Side-chain chemistry of a minibinder for the HTH-type transcriptional regulator R00410

How does a small protein grip a surface where charged, polar and oily groups lie side by side? This largely helical site on the HTH-type transcriptional regulator R00410, from Rhodobacterales, mixes arginine and lysine with glutamine, serine, leucine and phenylalanine. Burying nonpolar groups is generally favorable, whereas polar groups stripped of water need new partners.

The structures here are computed rather than measured, and every effect on binding is likewise a model's assessment of a predicted interface.

Target sequence: MPHPVDVHVGTKIRLTRASRGISQQKLSEMLGISFQQLQKYERGINRISASRLWEVSQALGVQISYFFDGADGGEGQEIEEISTRTIELATQINQIPNEAVKNQIVGLIKACT

Starting binder, 87 residues: SLSYLIYVEFLLKNYPEYKDAIEFVLSQEGILNYDFDDEDKILYVVVDDEEEFEEVIKFGNERGLEYKVEKDEEGDIDIMFKMEKEN

Each variant is made from the best design so far and compared with it. Replacements are always in the binder.

1. Q: Loop residue Glu74 forms a salt bridge with target Lys40. Does aspartate in place of Glu74 push predicted affinity up or down? A: Up, and the replacement is kept. The bridge persists while the binder shifts, bringing its Val46 against target Phe35. The shorter acid may allow a closer fit.

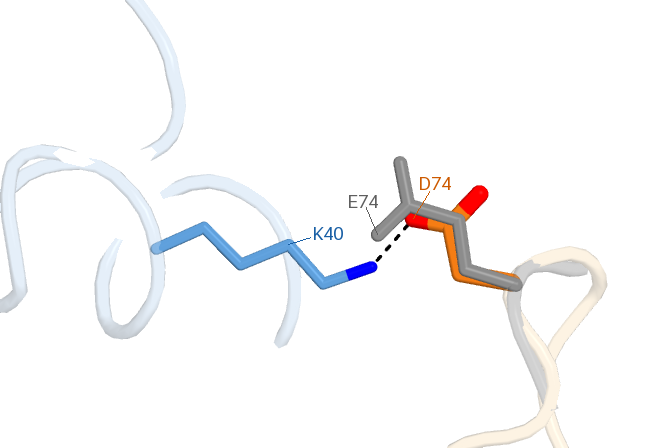
Aspartate in place of Glu74 near target Lys40, with the old side chain gray, the new one orange and the target residue blue. The close-ups each come from a single predicted structure, whose polar contacts are dashed; the description keeps to bonds found in a majority of the models.

2. Q: In the first helix, Tyr7 hydrogen-bonds to target Arg14 and lies against Arg14, Leu15 and Ala18. Does glutamate in place of Tyr7 disrupt association? A: Yes, modelled association weakens, so tyrosine stays. Glu7 forms a salt bridge with Arg14 in a shifted pose, but this apparently cannot repay the lost nonpolar packing.

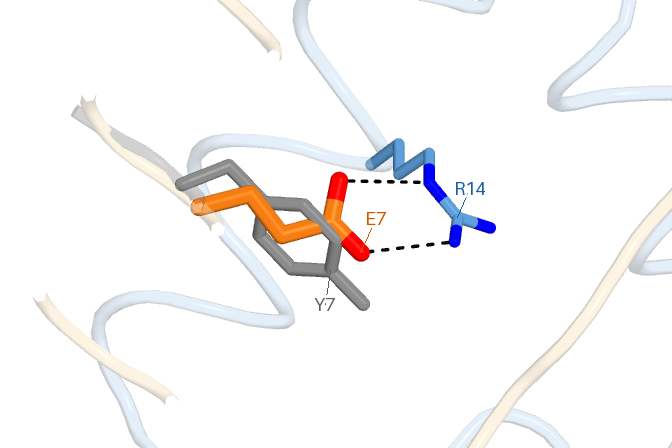
Glutamate in place of Tyr7, with target Arg14.

3. Q: Asp76, on the fourth strand, pairs with target Arg43. Does the variant with glutamate in place of Asp76 bind less well than the best design so far? A: No, it is predicted to bind far better, and it is carried forward. Glu76 keeps the salt bridge and adds a hydrogen bond to target Gln39. The extra methylene probably lets one carboxylate reach both partners.

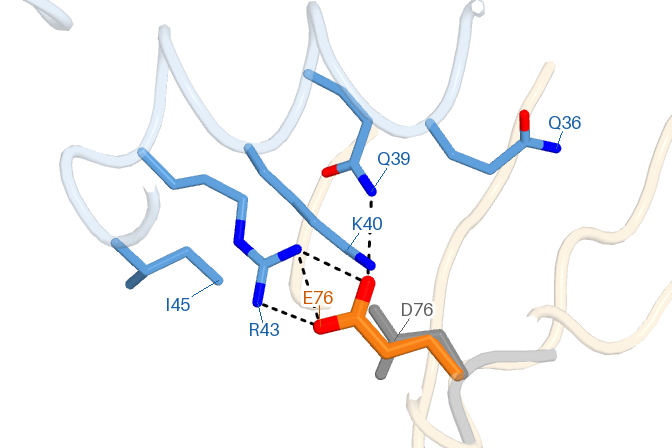
Glutamate in place of Asp76, with target Gln39, Lys40 and Arg43.

4. Q: Glu76 now links target Gln39 and Arg43. Where does phenylalanine in place of Glu76 land relative to the best design so far? A: Far below it in predicted binding, so glutamate remains. No reliable bound arrangement emerges, plausibly because the ring can reproduce neither the salt bridge nor the hydrogen bond.

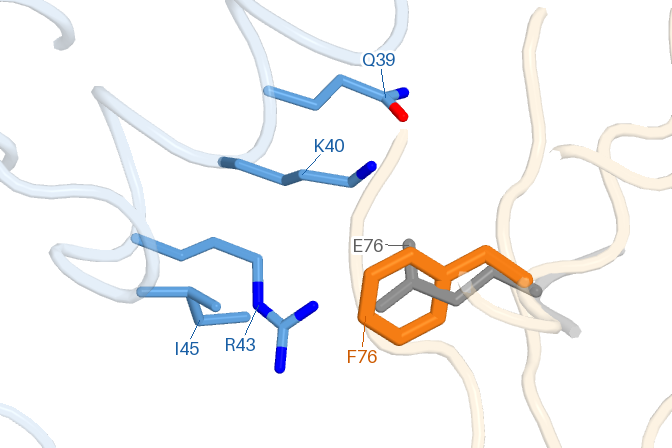
Phenylalanine in place of Glu76, with target Gln39, Lys40 and Arg43.

5. Q: Leu12, in the first helix, has no consistent contact with the target. Does arginine in place of Leu12 make the binder stick better? A: No, computed binding stays roughly where it was, and leucine is retained. Arginine finds no steady partner either, suggesting that this position lies outside the interface.

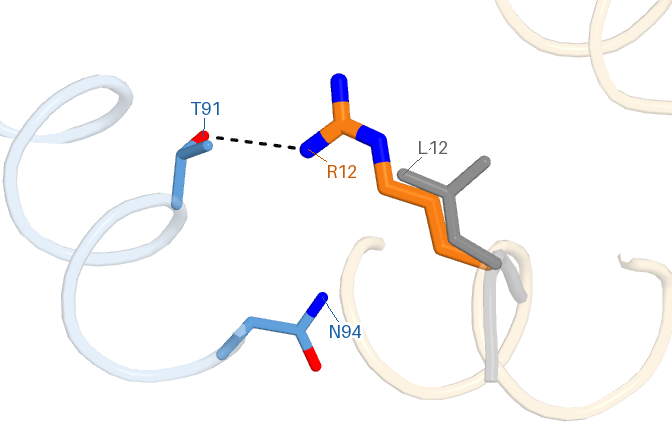
Arginine in place of Leu12, with target Thr91 and Asn94.

6. Q: Phe10, in the first helix, rests on target Ala18 and Ser19, while Glu76 engages target Gln39 and Arg43. Imagine isoleucine in place of Phe10 and tryptophan in place of Glu76. How would affinity compare? A: Predicted affinity is much lower, and the pair is dropped. The binder cannot be placed with confidence. Variant 4 makes loss of the acid a likely cause, though this result alone cannot separate the two replacements.

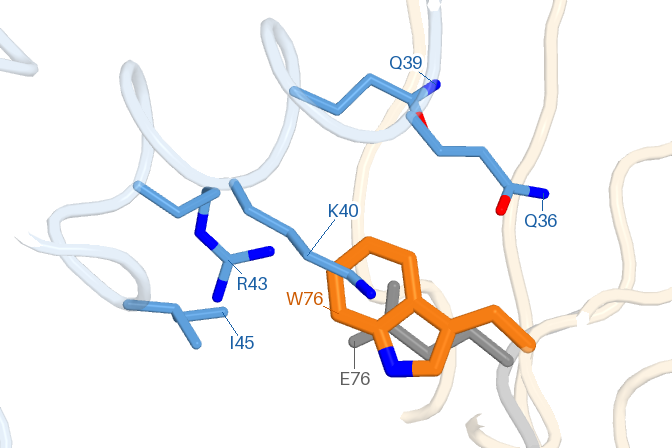
Tryptophan in place of Glu76, with target Gln39, Lys40 and Arg43.

7. Q: Asp37, on the first strand, touches and hydrogen-bonds to target Ser23, and Asp78, on the fourth, hydrogen-bonds to target Gln36. Do tyrosine in place of Asp37 and glutamine in place of Asp78 push affinity up or down? A: Sharply down in the prediction, and neither is kept. The pose becomes uncertain. Larger, neutral side chains may fit these polar contacts poorly, but either replacement could be responsible.

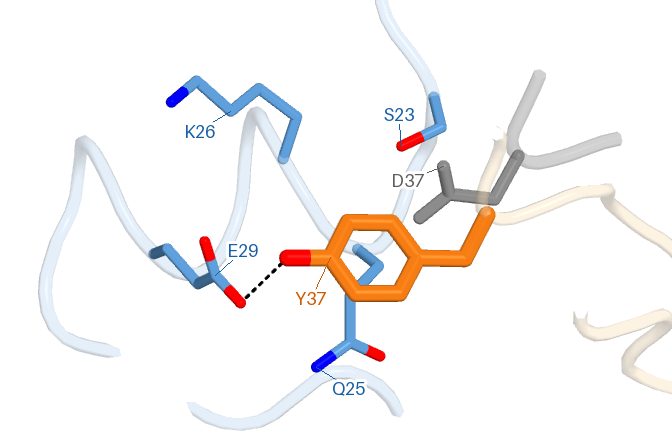
Tyrosine in place of Asp37, with target Ser23, Gln25, Lys26 and Glu29.

8. Q: Leu32, on the first strand, leans against target Arg43. Does glutamate in place of Leu32 disrupt association? A: Yes, modelled association suffers badly, so leucine stays. No dependable complex is predicted. Arginine has a hydrocarbon stem as well as a charged tip, and with binder Glu76 already pairing with the charge, nonpolar cover may be worth more than another acid.

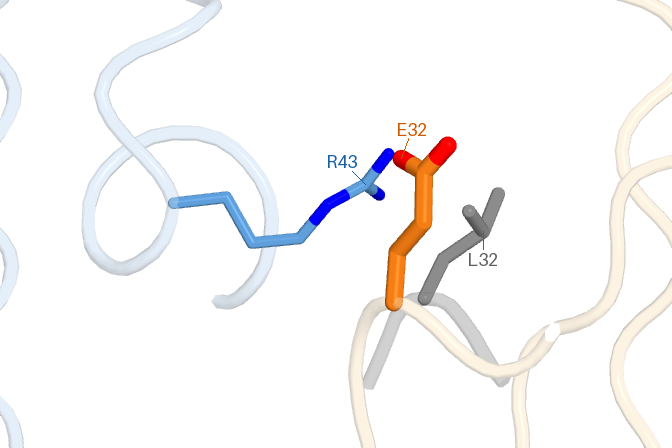
Glutamate in place of Leu32, with target Arg43.

9. Q: The binder's loop residue Glu39 only grazes target Lys26. Does the variant with glutamine in place of Glu39 bind less well? A: No, it is expected to bind about as well, and it is not adopted. Glutamine makes no lasting contact, so this peripheral charge probably contributes little.

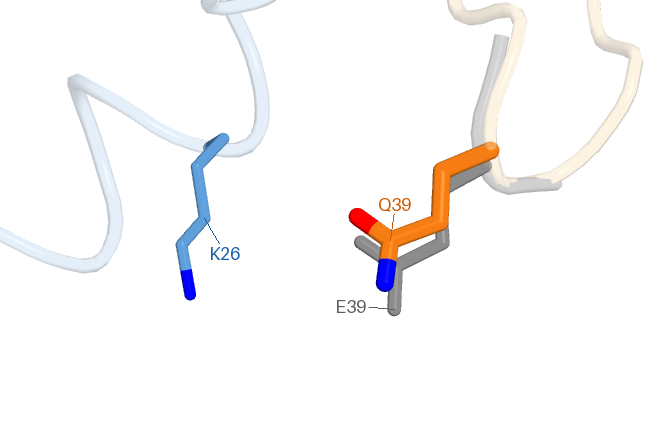
Glutamine in place of Glu39, with target Lys26.

10. Q: Phe10 still covers target Ala18 and Ser19. Where does isoleucine in place of Phe10, on its own, land relative to the best design so far? A: Above it in predicted binding, and it is carried forward. Ile10 covers the same residues, and the binder shifts so that its Ile6 meets target Leu15. The smaller side chain may let the helix settle more snugly. This also points to tryptophan as the trouble in variant 6.

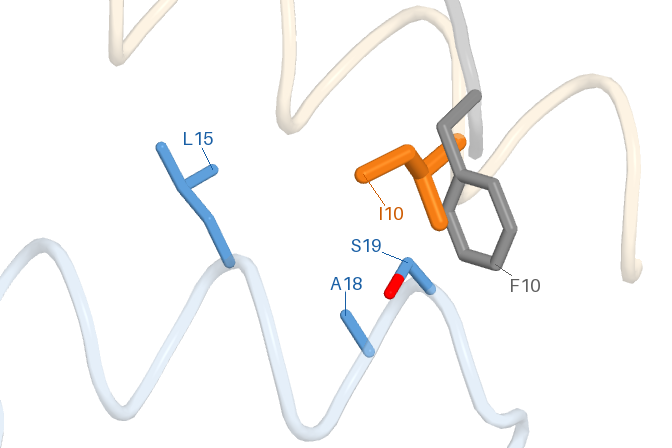
Isoleucine in place of Phe10, with target Leu15, Ala18 and Ser19.

11. Q: Val46, on the second strand, sits against target Phe35. Does leucine in place of Val46 make the binder stick better? A: No, computed binding is far worse, and valine remains. Leu46 leaves Phe35 and merely brushes target Gln39 and Arg43. Binder Asp78 gains a hydrogen bond to Gln39 as Glu76 loses its own, while Asp78 parts from Phe35 and binder Tyr44 from target Gln25. The longer side chain seems to unsettle its neighbors across the sheet.

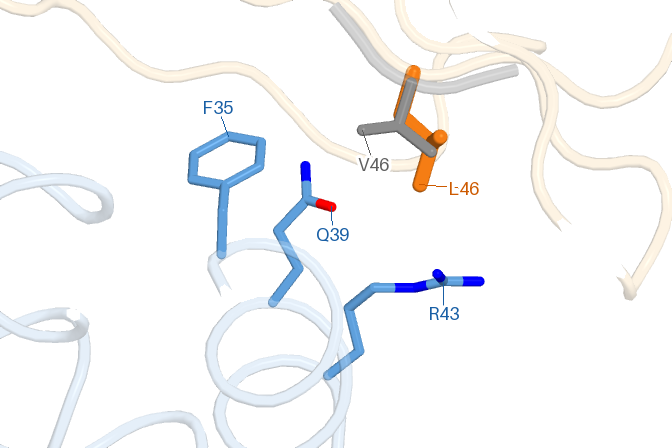
Leucine in place of Val46, with target Phe35, Gln39 and Arg43.

12. Q: Asn33, on the first strand, hydrogen-bonds to target Arg14 and Gln24 and contacts Gln39. Imagine a binder differing only by serine in place of Asn33. How would its affinity compare? A: It is predicted to be much lower, so asparagine stays. Serine makes only glancing contacts, and the binder loses the links from Glu76 to target Gln39 and from Asp78 to target Phe35. Serine is probably too short to span the amide's partners.

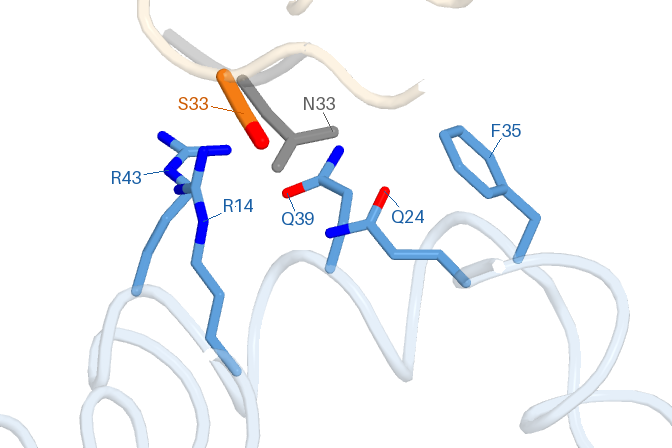
Serine in place of Asn33, with target Arg14, Gln24 and Gln39.

13. Q: Asn14, in the binder's first helix, hydrogen-bonds to the backbone of target Ala18. Does serine in place of Asn14 push affinity up or down? A: Neither direction, the prediction suggests, and asparagine is retained. Serine has no steady contact, so the lost bond appears dispensable, perhaps because water can substitute.

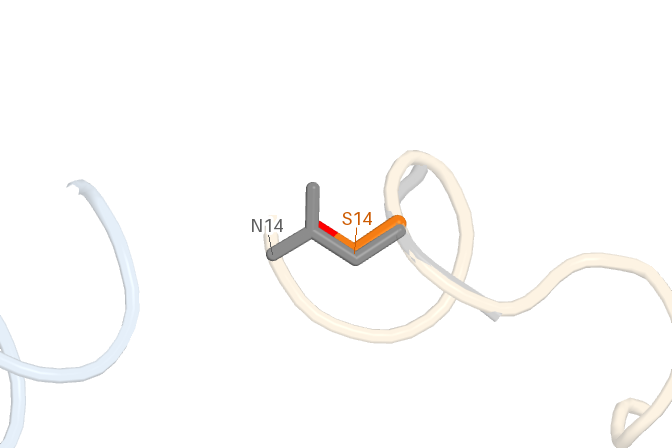
Serine in place of Asn14, with no target residue near enough to draw.

14. Q: Tyr7 lies across target Arg14, Leu15 and Ala18 and hydrogen-bonds to the arginine. Does leucine in place of Tyr7 disrupt association? A: No, modelled association is essentially unaffected, though tyrosine stays. Leucine gives up the hydrogen bond but still presses against Arg14 and Leu15. Taken with variant 2, this suggests that nonpolar bulk matters most here.

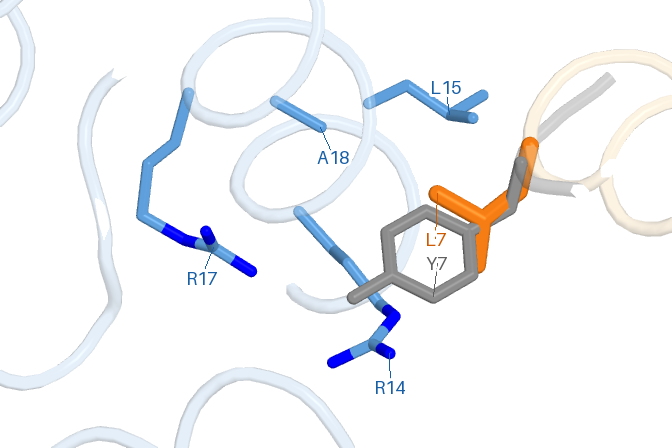
Leucine in place of Tyr7, with target Arg14, Leu15, Arg17 and Ala18.

15. Q: In the first helix, Ser3 skims target Thr11 and Leu15, and Ile6 rests on that leucine. Does the variant with leucine in place of Ser3 and tyrosine in place of Ile6 bind less well? A: No, predicted binding is about the same, and neither is adopted. Leu3 nestles against Thr11 and Leu15, Tyr6 keeps the Leu15 contact, and a shift brings binder Asp72 against target Gln36. The contacts do not explain why the added packing brings no gain.

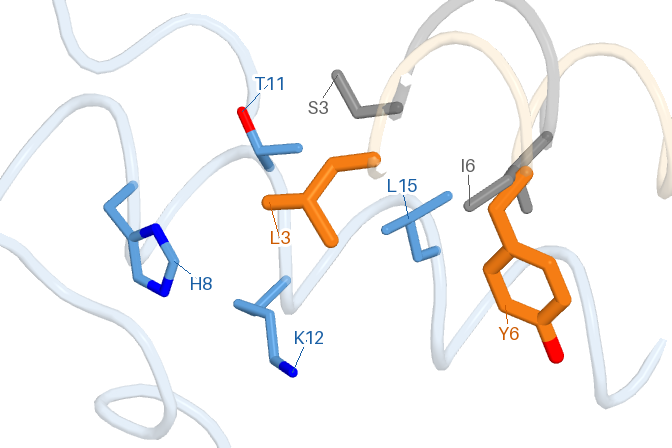
Leucine in place of Ser3 and tyrosine in place of Ile6, with target Thr11 and Leu15.

16. Q: Asp35, on the binder's first strand, forms a salt bridge with target Arg17 and lies against target Gln24, hydrogen-bonding to its backbone. Where does glutamate in place of Asp35 land? A: Far below the best design so far in computed binding, and it is discarded. Glu35 keeps the bridge and contacts target Ser23 and Gln24, but the backbone bond disappears, as does binder Asp78's contact with target Phe35. Charge apparently needs the matching length.

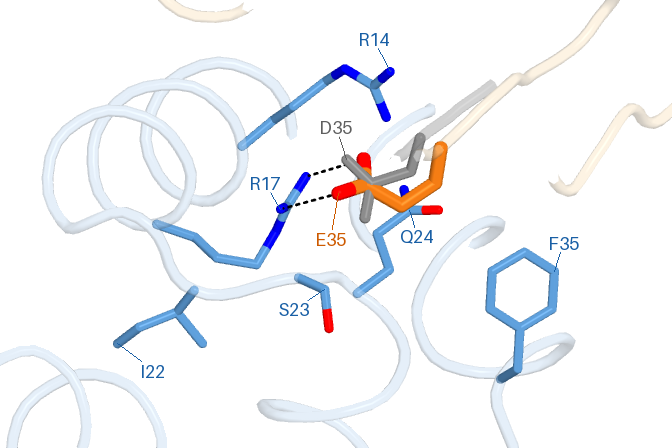
Glutamate in place of Asp35, with target Arg17, Ser23 and Gln24.

17. Q: Asp35 still joins target Arg17 to the Gln24 backbone. Does lysine in place of Asp35 make the binder stick better? A: No, predicted binding is far worse, and aspartate remains. The binder's placement is unresolved. A long, positive side chain would probably repel Arg17, and it cannot accept a hydrogen bond from the backbone.

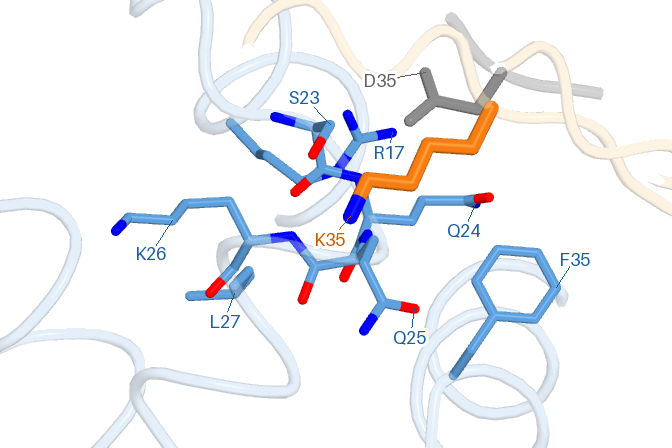
Lysine in place of Asp35, with target Arg17, Ser23 and Gln24.

18. Q: Imagine asparagine in place of Asp35, the partner of target Arg17 and Gln24. How would affinity compare? A: Expected affinity is much lower, so aspartate stays. No trustworthy pose results. Asparagine preserves the size but removes the charge, so the replacements here together imply that both are needed.

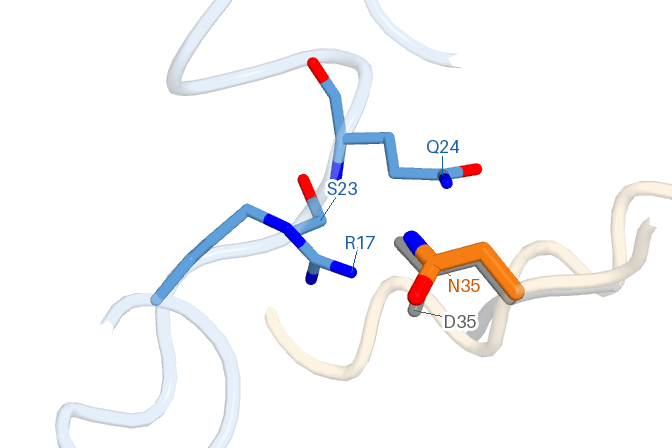
Asparagine in place of Asp35, with target Arg17, Ser23 and Gln24.

19. Q: Phe36, on the first strand, lightly brushes target Ser23, while Asp78 contacts target Phe35 and hydrogen-bonds to target Gln36. Do leucine in place of Phe36 and threonine in place of Asp78 push affinity up or down? A: Up, by prediction, and both are kept. The new residues keep the same contacts, while target Arg14 loses its hydrogen bonds to binder Tyr7 and the backbone of binder Tyr34. Threonine's methyl group may suit the neighboring ring, but the contacts do not explain the gain, and neither replacement is tested alone.

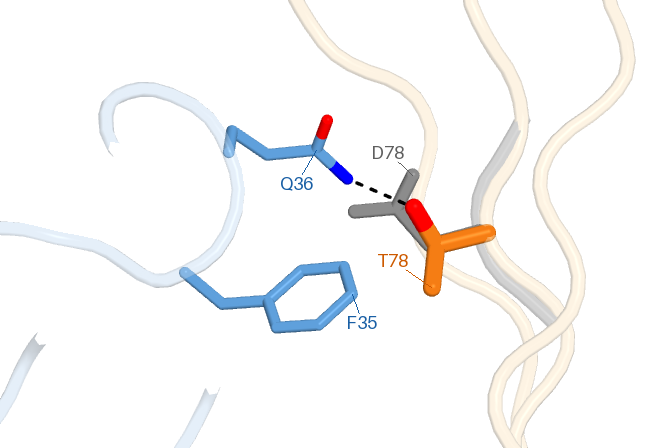
Threonine in place of Asp78, with target Phe35 and Gln36.

The best design overall is variant 19, which carries Ile10, Leu36, Asp74, Glu76 and Thr78. Its interface is modelled with confidence, and it is predicted to bind far better than the starting binder.

Final sequence: SLSYLIYVEILLKNYPEYKDAIEFVLSQEGILNYDLDDEDKILYVVVDDEEEFEEVIKFGNERGLEYKVEKDEDGEITIMFKMEKEN

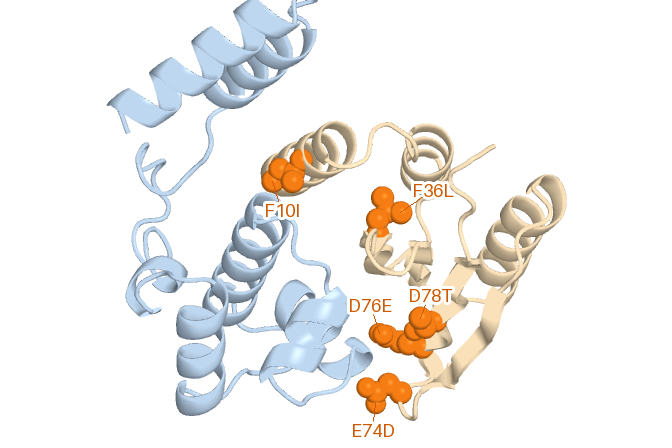
The whole final complex, with the target pale blue, the binder pale orange and side chains that differ from the start as orange spheres.

What does this target want from a binder? The predictions favor acids whose length suits their partners: aspartate at 35 for target Arg17 and the Gln24 backbone, glutamate at 76 for target Gln39 and Arg43, and aspartate at 74 for target Lys40. They also favor asparagine at 33, spanning target Arg14 and Gln24.

Around these, they favor well-fitted nonpolar groups: tyrosine or leucine at 7 and isoleucine at 10 along target Arg14 to Ser19, leucine at 32 against target Arg43, and valine at 46 against target Phe35. Binder Leu36 and Thr78 are supported only as a pair, and positions 3, 6, 12, 14 and 39 tolerate the replacements tried.

The predictions argue against aromatic rings at 76, acids at 7 or 32, leucine at 46, serine at 33, tyrosine at 37 combined with glutamine at 78, and altering either the length or the charge at 35.